# Editing a Minibinder Against a Bacterial Methyltransferase Domain Protein

The target is a bacterial methylated-DNA-[protein]-cysteine S-methyltransferase DNA binding domain-containing protein.

Target sequence: MNELYARIYDLIRHIPPGRVATYGDIGAWAGCGARTVGYALAALRGRMEPPVPWQRVINADGACSLGEEQQRFLEEEGVVFGPDGRTDLAFFSWDGP

Starting minibinder, 64 residues: MAETREERKQREILEHLAKMYGISDEEYQAALEEFSEHKARHPGENPIRVFKDIVERVRAERAQ

This is the structural model for those sequences.
């Protein structure tokens, strides 16, 4: 497994339930661009141990981009989305490690 | 002073949901009353989903 990808996954594991981070946020903390975070998430196959809470990574517009179930998972954790499918990043963003 | 940290967090989330849907203060208060009545009848349901369903209906009724 790519060591950078492992670092990305570990950072994502630290996002608390009910909080989110953008691709750019994760990239800044991991030392890579947002596109690389996207590739790492696309490469995530099956379950990993410890699990990677991929649903907590959203785009800079406050919207989900990883499938329809992503928003539902986040709503179950207490994140709310408006009628345009966007959340309030100022309120729900994780402050980082 | 009687509000717990969890109750405050939930209230803040409901306020943000109402803001994102653009409902009026009057509509928001009515939605809170309906939410409270629903929660009394069905205390085990997810409160955020219950409130979102109410707000969505209120917004849809305004558009008629």

The site centers on a target loop running from Gly78 through Val80 and Pro83 to Asp88. Flanking helices supply the acidic Glu75 and Glu76 and the aromatic Phe91 and Phe92. The binder meets this surface with helices 1 and 3.

All structures here are modeled, so every effect on binding is a prediction rather than a measurement. Each variant is made from, and compared with, the best design so far, called the template.

## 1. Y21R/R49N

Binder Tyr21, in helix 1, rests against target Gly82 and Pro83, while Arg49, in helix 3, has no steady partner. The pair is predicted to weaken binding and is dropped. The variant cannot be placed reliably, perhaps because a flexible, charged arginine poorly replaces a ring lying against proline.

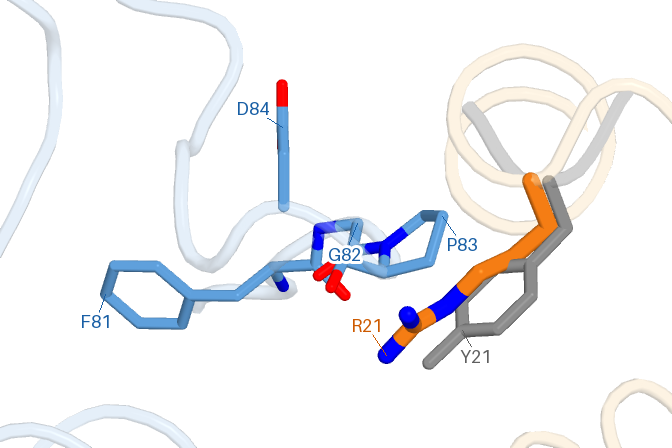
Y21R laid onto the template's pose, with the old side chain gray, the new one orange and target Phe81, Gly82, Pro83 and Asp84 blue. These views use one predicted model apiece and draw its polar contacts as dashes; the text goes by what most predictions agree on, which may be fewer bonds.

## 2. L17M/R49I

Binder Leu17, in helix 1, touches target Val80, and the unengaged Arg49 now becomes isoleucine. This variant is predicted to stabilize the complex and becomes the template.

Met17 keeps the Val80 contact, and Ile49 meets target Glu75. Binder Tyr21 and Asn46 gain hydrogen bonds to the target backbone at Phe81 and Glu76, respectively, though binder Glu12 leaves target Phe91. Better nonpolar fit may explain the gain, but neither edit is tested alone.

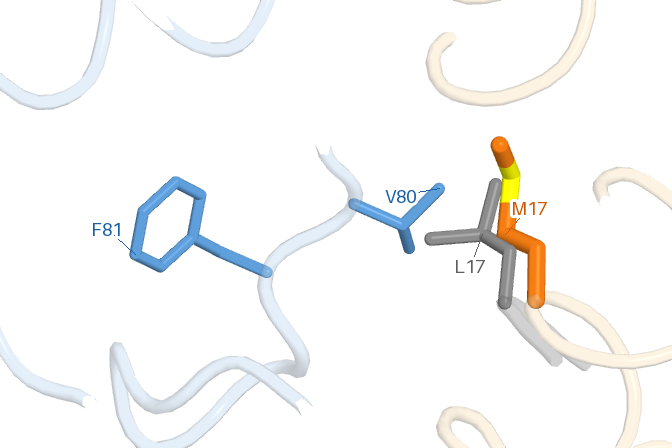
L17M beside target Val80 and Phe81.

## 3. I13N/N46A

In the template, Ile13 of helix 1 touches target Phe91, and loop residue Asn46 bonds to the backbone of target Glu76. The edits are predicted to strengthen binding greatly, and both carry forward.

Asn13 hydrogen-bonds to the backbone of target Gly78 and lies against Phe92. Ala46 rests on target Glu76, and binder Ile48 gains contact with target Glu75 and Val80. Plausibly the amide satisfies exposed backbone while the small alanine lets helix 3 settle closer.

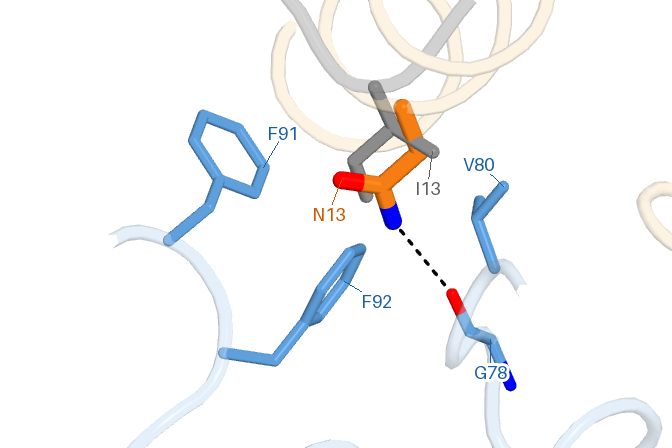
I13N among target Gly78, Val80, Phe91 and Phe92.

## 4. I48F/I49F

In binder helix 3, Ile48 contacts target Glu75, Gly78 and Val80, and Ile49 contacts target Arg72, Glu75 and Glu76. Two phenylalanines here are predicted to destabilize the complex severely, so the template stands. No dependable pose emerges, suggesting that one or both rings are too bulky.

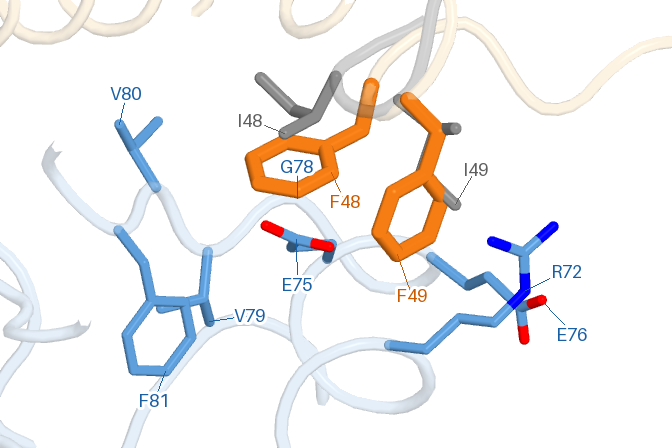
I48F/I49F laid onto the template's pose, near target Arg72, Glu75, Glu76, Gly78 and Val80.

## 5. K9I/Y21R

Binder Lys9, in helix 1, sits near the similarly charged target Arg19. Tyr21 bonds to the backbone of target Phe81 and covers Gly82 and Pro83. The variant is predicted to weaken binding sharply and is set aside.

The binder shifts: Ile9 meets target Pro16, Gly18 and Arg19, and binder Glu12 forms a salt bridge with that arginine. Arg21 finds no partner, and binder His16 and Met17 lose target Asp88 and Val80. The new contacts apparently cannot repay these losses.

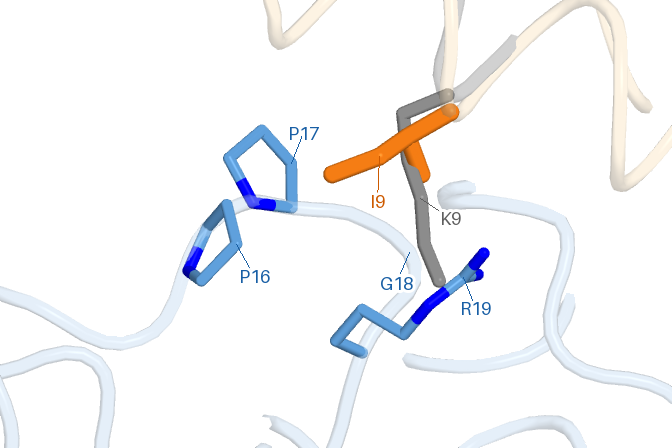
K9I near target Pro16, Pro17, Gly18 and Arg19, with the template laid onto the new pose.

## 6. E12N/N13Y

Binder Glu12 only grazes target Phe91, whereas its neighbor Asn13 bonds to target Gly78 and touches Phe92. Replacing both is predicted to destabilize the complex greatly, and neither edit is kept. The pose is uncertain, but a long tyrosine probably cannot reproduce the short amide's backbone bond.

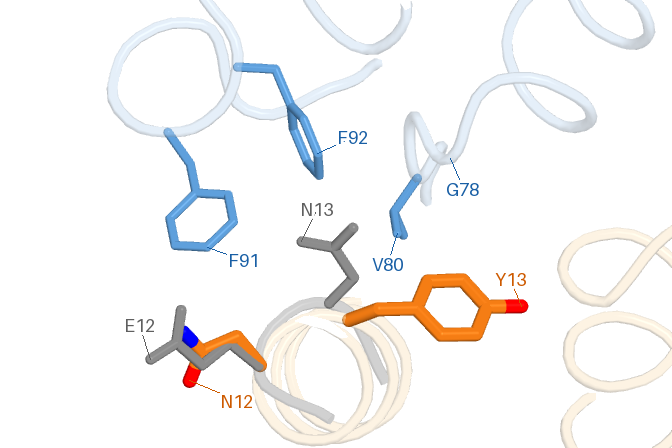
E12N/N13Y laid onto the template's pose, beside target Gly78, Val80, Phe91 and Phe92.

## 7. K9I/L14M

Binder Lys9 lies near target Arg19, and Leu14, also in helix 1, makes no lasting target contact. These edits are predicted to weaken binding and are discarded.

Ile9 again meets target Pro16, Gly18 and Arg19 in a shifted pose, while Met14 stays unengaged. Binder Glu12 and Asn13 gain polar contacts there, but His16 and Met20 lose target Asp88 and Thr87. The resemblance to variant 5 suggests that Ile9 draws helix 1 out of position.

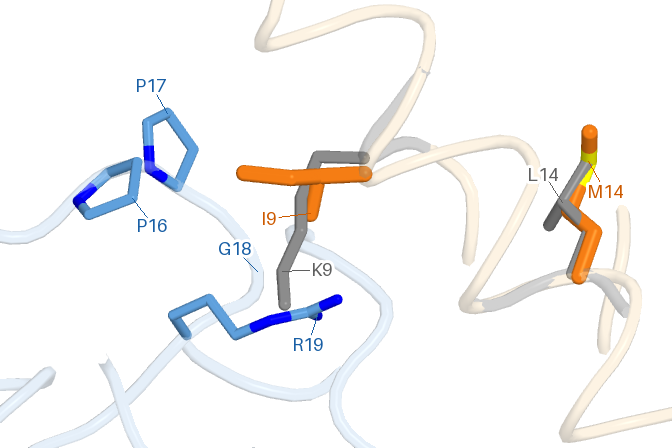
K9I/L14M with target Pro16 through Arg19, the template laid onto the new pose.

## 8. Y21W/K52I

Binder Tyr21 holds the target loop from Phe81 to Pro83, and Lys52, in helix 3, forms a salt bridge with target Glu75. The combination is predicted to weaken binding greatly, leaving the template unchanged. No reliable pose is found. Isoleucine cannot pair with the acid, and tryptophan may not fit the loop; either could be responsible.

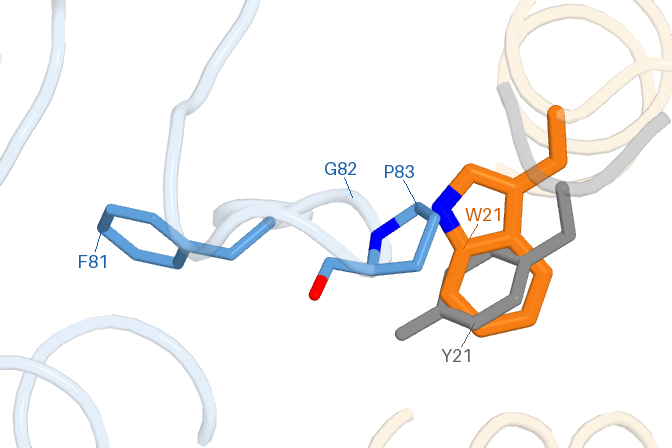
Y21W laid onto the template's pose, against target Phe81, Gly82 and Pro83.

## 9. K52I/R59L

Binder Lys52 pairs with target Glu75, and Arg59, farther along helix 3, leans on target Pro83. This variant is predicted to destabilize the complex severely and is rejected. Its placement is unresolved. The missing salt bridge, shared with variant 8, is a likely contributor.

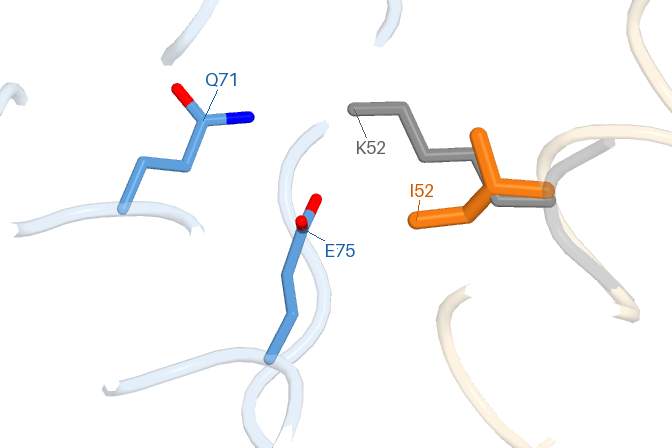
K52I laid onto the template's pose, near target Gln71 and Glu75.

## 10. M20I/Y21G

Binder Met20, in helix 1, touches target Val80, Gly82 and Thr87, while Tyr21 engages target Phe81 through Pro83. The edits are predicted to weaken binding sharply and are dropped. No clear pose forms. Glycine removes the ring, and branched isoleucine lacks methionine's reach, which probably leaves the loop poorly covered.

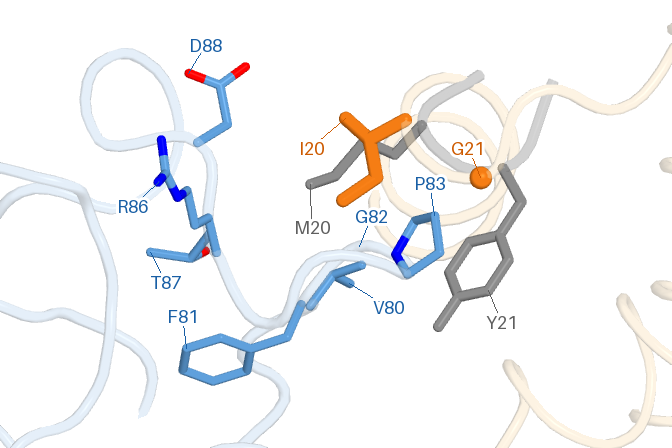
M20I/Y21G laid onto the template's pose, with target Val80 through Pro83 and Arg86 through Asp88.

## 11. A18G/R62A

Neither binder Ala18, in helix 1, nor Arg62, in helix 3, steadily touches the target. The pair is predicted to stabilize the complex and joins the template. Gly18 and Ala62 are equally unengaged, so contacts do not explain the gain.

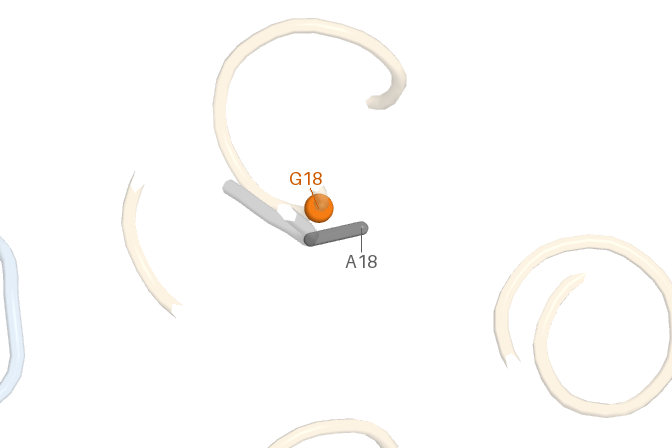
A18G, with no target residue close enough to draw.

## 12. E33A/S36A

Binder Glu33 and Ser36 lie in helix 2, without regular target partners. Changing both to alanine is predicted to destabilize the complex greatly, so the template stays. Neither alanine engages the target, yet the pose shifts and binder Arg59 loses target Pro83. The effect is presumably indirect, perhaps through the arrangement of the helices.

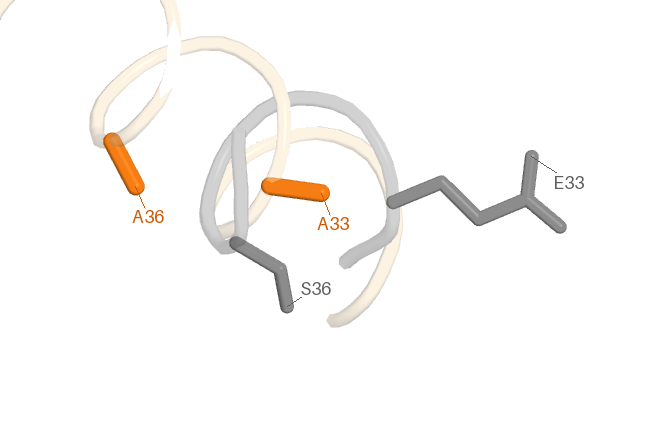
E33A/S36A with the template laid onto the new pose and no target residue near enough to show.

## 13. K9I/K52F

Binder Lys9 now has no consistent target contact, while Lys52 still pairs with target Glu75. The variant is predicted to weaken binding severely and is not kept. It has no trustworthy pose, as with the other variants that remove the charge at position 52, although K9I may also contribute.

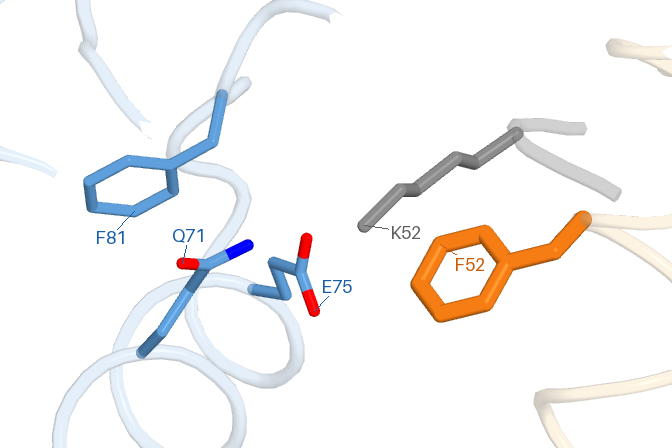
K52F laid onto the template's pose, near target Gln71, Glu75 and Phe81.

## 14. E33A/E45D

Binder Glu33, in helix 2, and Glu45, in a loop, both lack steady target contacts. The edits are predicted to leave binding about the same, and the template is retained. Neither new residue engages the target. E33A seems tolerable here, pointing to S36A, alone or in combination, as the trouble in variant 12.

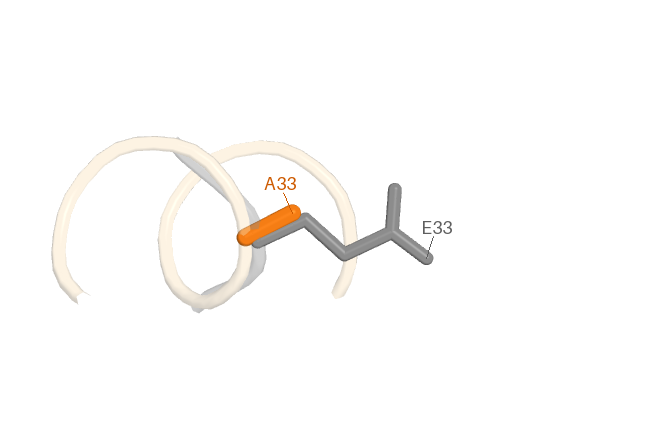
E33A, with no target residue within drawing range.

## 15. M20W/A46T

Binder Met20 spans target Val80, Phe81, Thr87 and Asp88, and Ala46 touches target Glu76. These edits are predicted to destabilize the complex greatly and are discarded.

Trp20 bonds to the backbone of target Arg86 and keeps Thr87 and Asp88, but leaves Val80 and Phe81. Thr46 still touches target Glu76, while binder Ile48 loses target Val80. The added hydrogen bond seems a poor trade for that nonpolar packing.

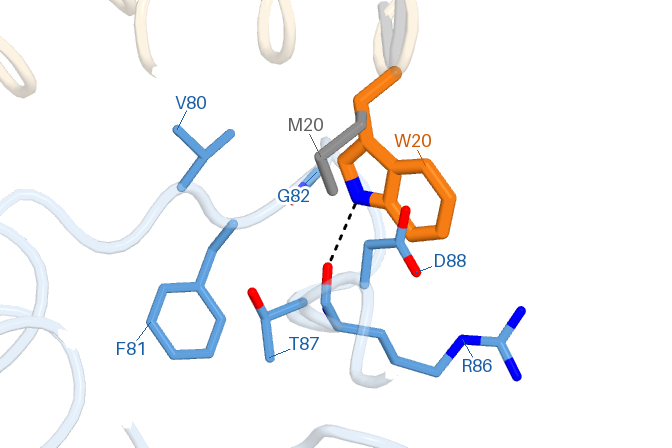
M20W amid target Val80, Phe81, Gly82, Arg86, Thr87 and Asp88.

## 16. R8K/K52R

Binder Arg8, in helix 1, has no steady partner, and Lys52 bridges to target Glu75. The swaps are predicted to leave the complex about as stable, and are not adopted. Lys8 stays unengaged and Arg52 preserves the salt bridge, though binder Tyr21 loses its bond to target Phe81. Positive charge appears to matter more at position 52 than which residue supplies it.

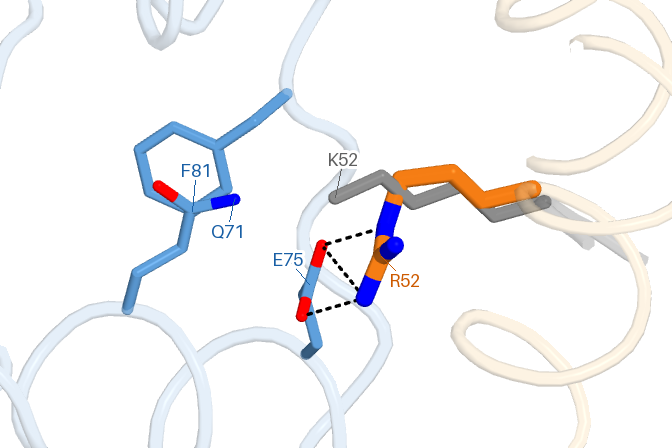
K52R beside target Gln71, Glu75 and Phe81.

## What this target wants from a binder

The best design is variant 11, carrying I13N/L17M/A18G/N46A/R49I/R62A. Together these edits are predicted to strengthen binding greatly over the start, with a confidently modeled interface.

Final sequence: MAETREERKQRENLEHMGKMYGISDEEYQAALEEFSEHKARHPGEAPIIVFKDIVERVRAEAAQ

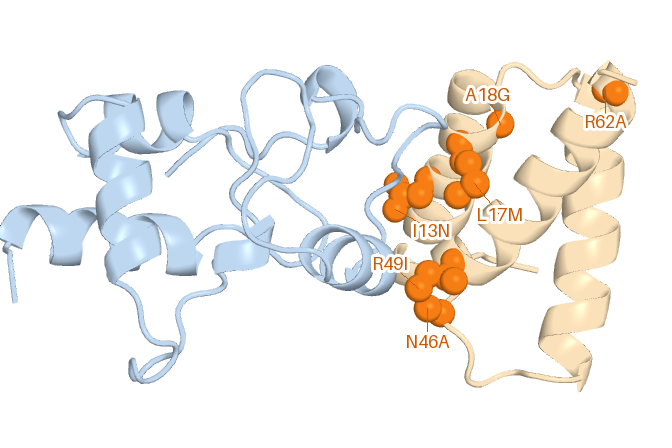
The final complex, with the target pale blue, the binder pale orange and side chains that differ from the start as orange spheres.

The predictions favor nonpolar cover for target Val80, supplied by binder Met17, Met20 and Ile48. Around it, helix 1 places hydrogen-bonding side chains: Asn13 to the backbone of target Gly78, His16 to target Asp88, and Tyr21 to the backbone of target Phe81. Binder Tyr21 and Arg59 also lie against target Pro83. Facing target Glu75 and Glu76, the favored binder has a small residue at 46, isoleucines at 48 and 49, and lysine or arginine at 52.

The predictions disfavor variants that put large rings at binder positions 13, 20, 48 or 49, replace Tyr21, remove the charge at 52, or introduce isoleucine at 9. Even positions off the interface, such as Ser36, deserve care. Because the edits come in pairs, each single-position preference remains an inference.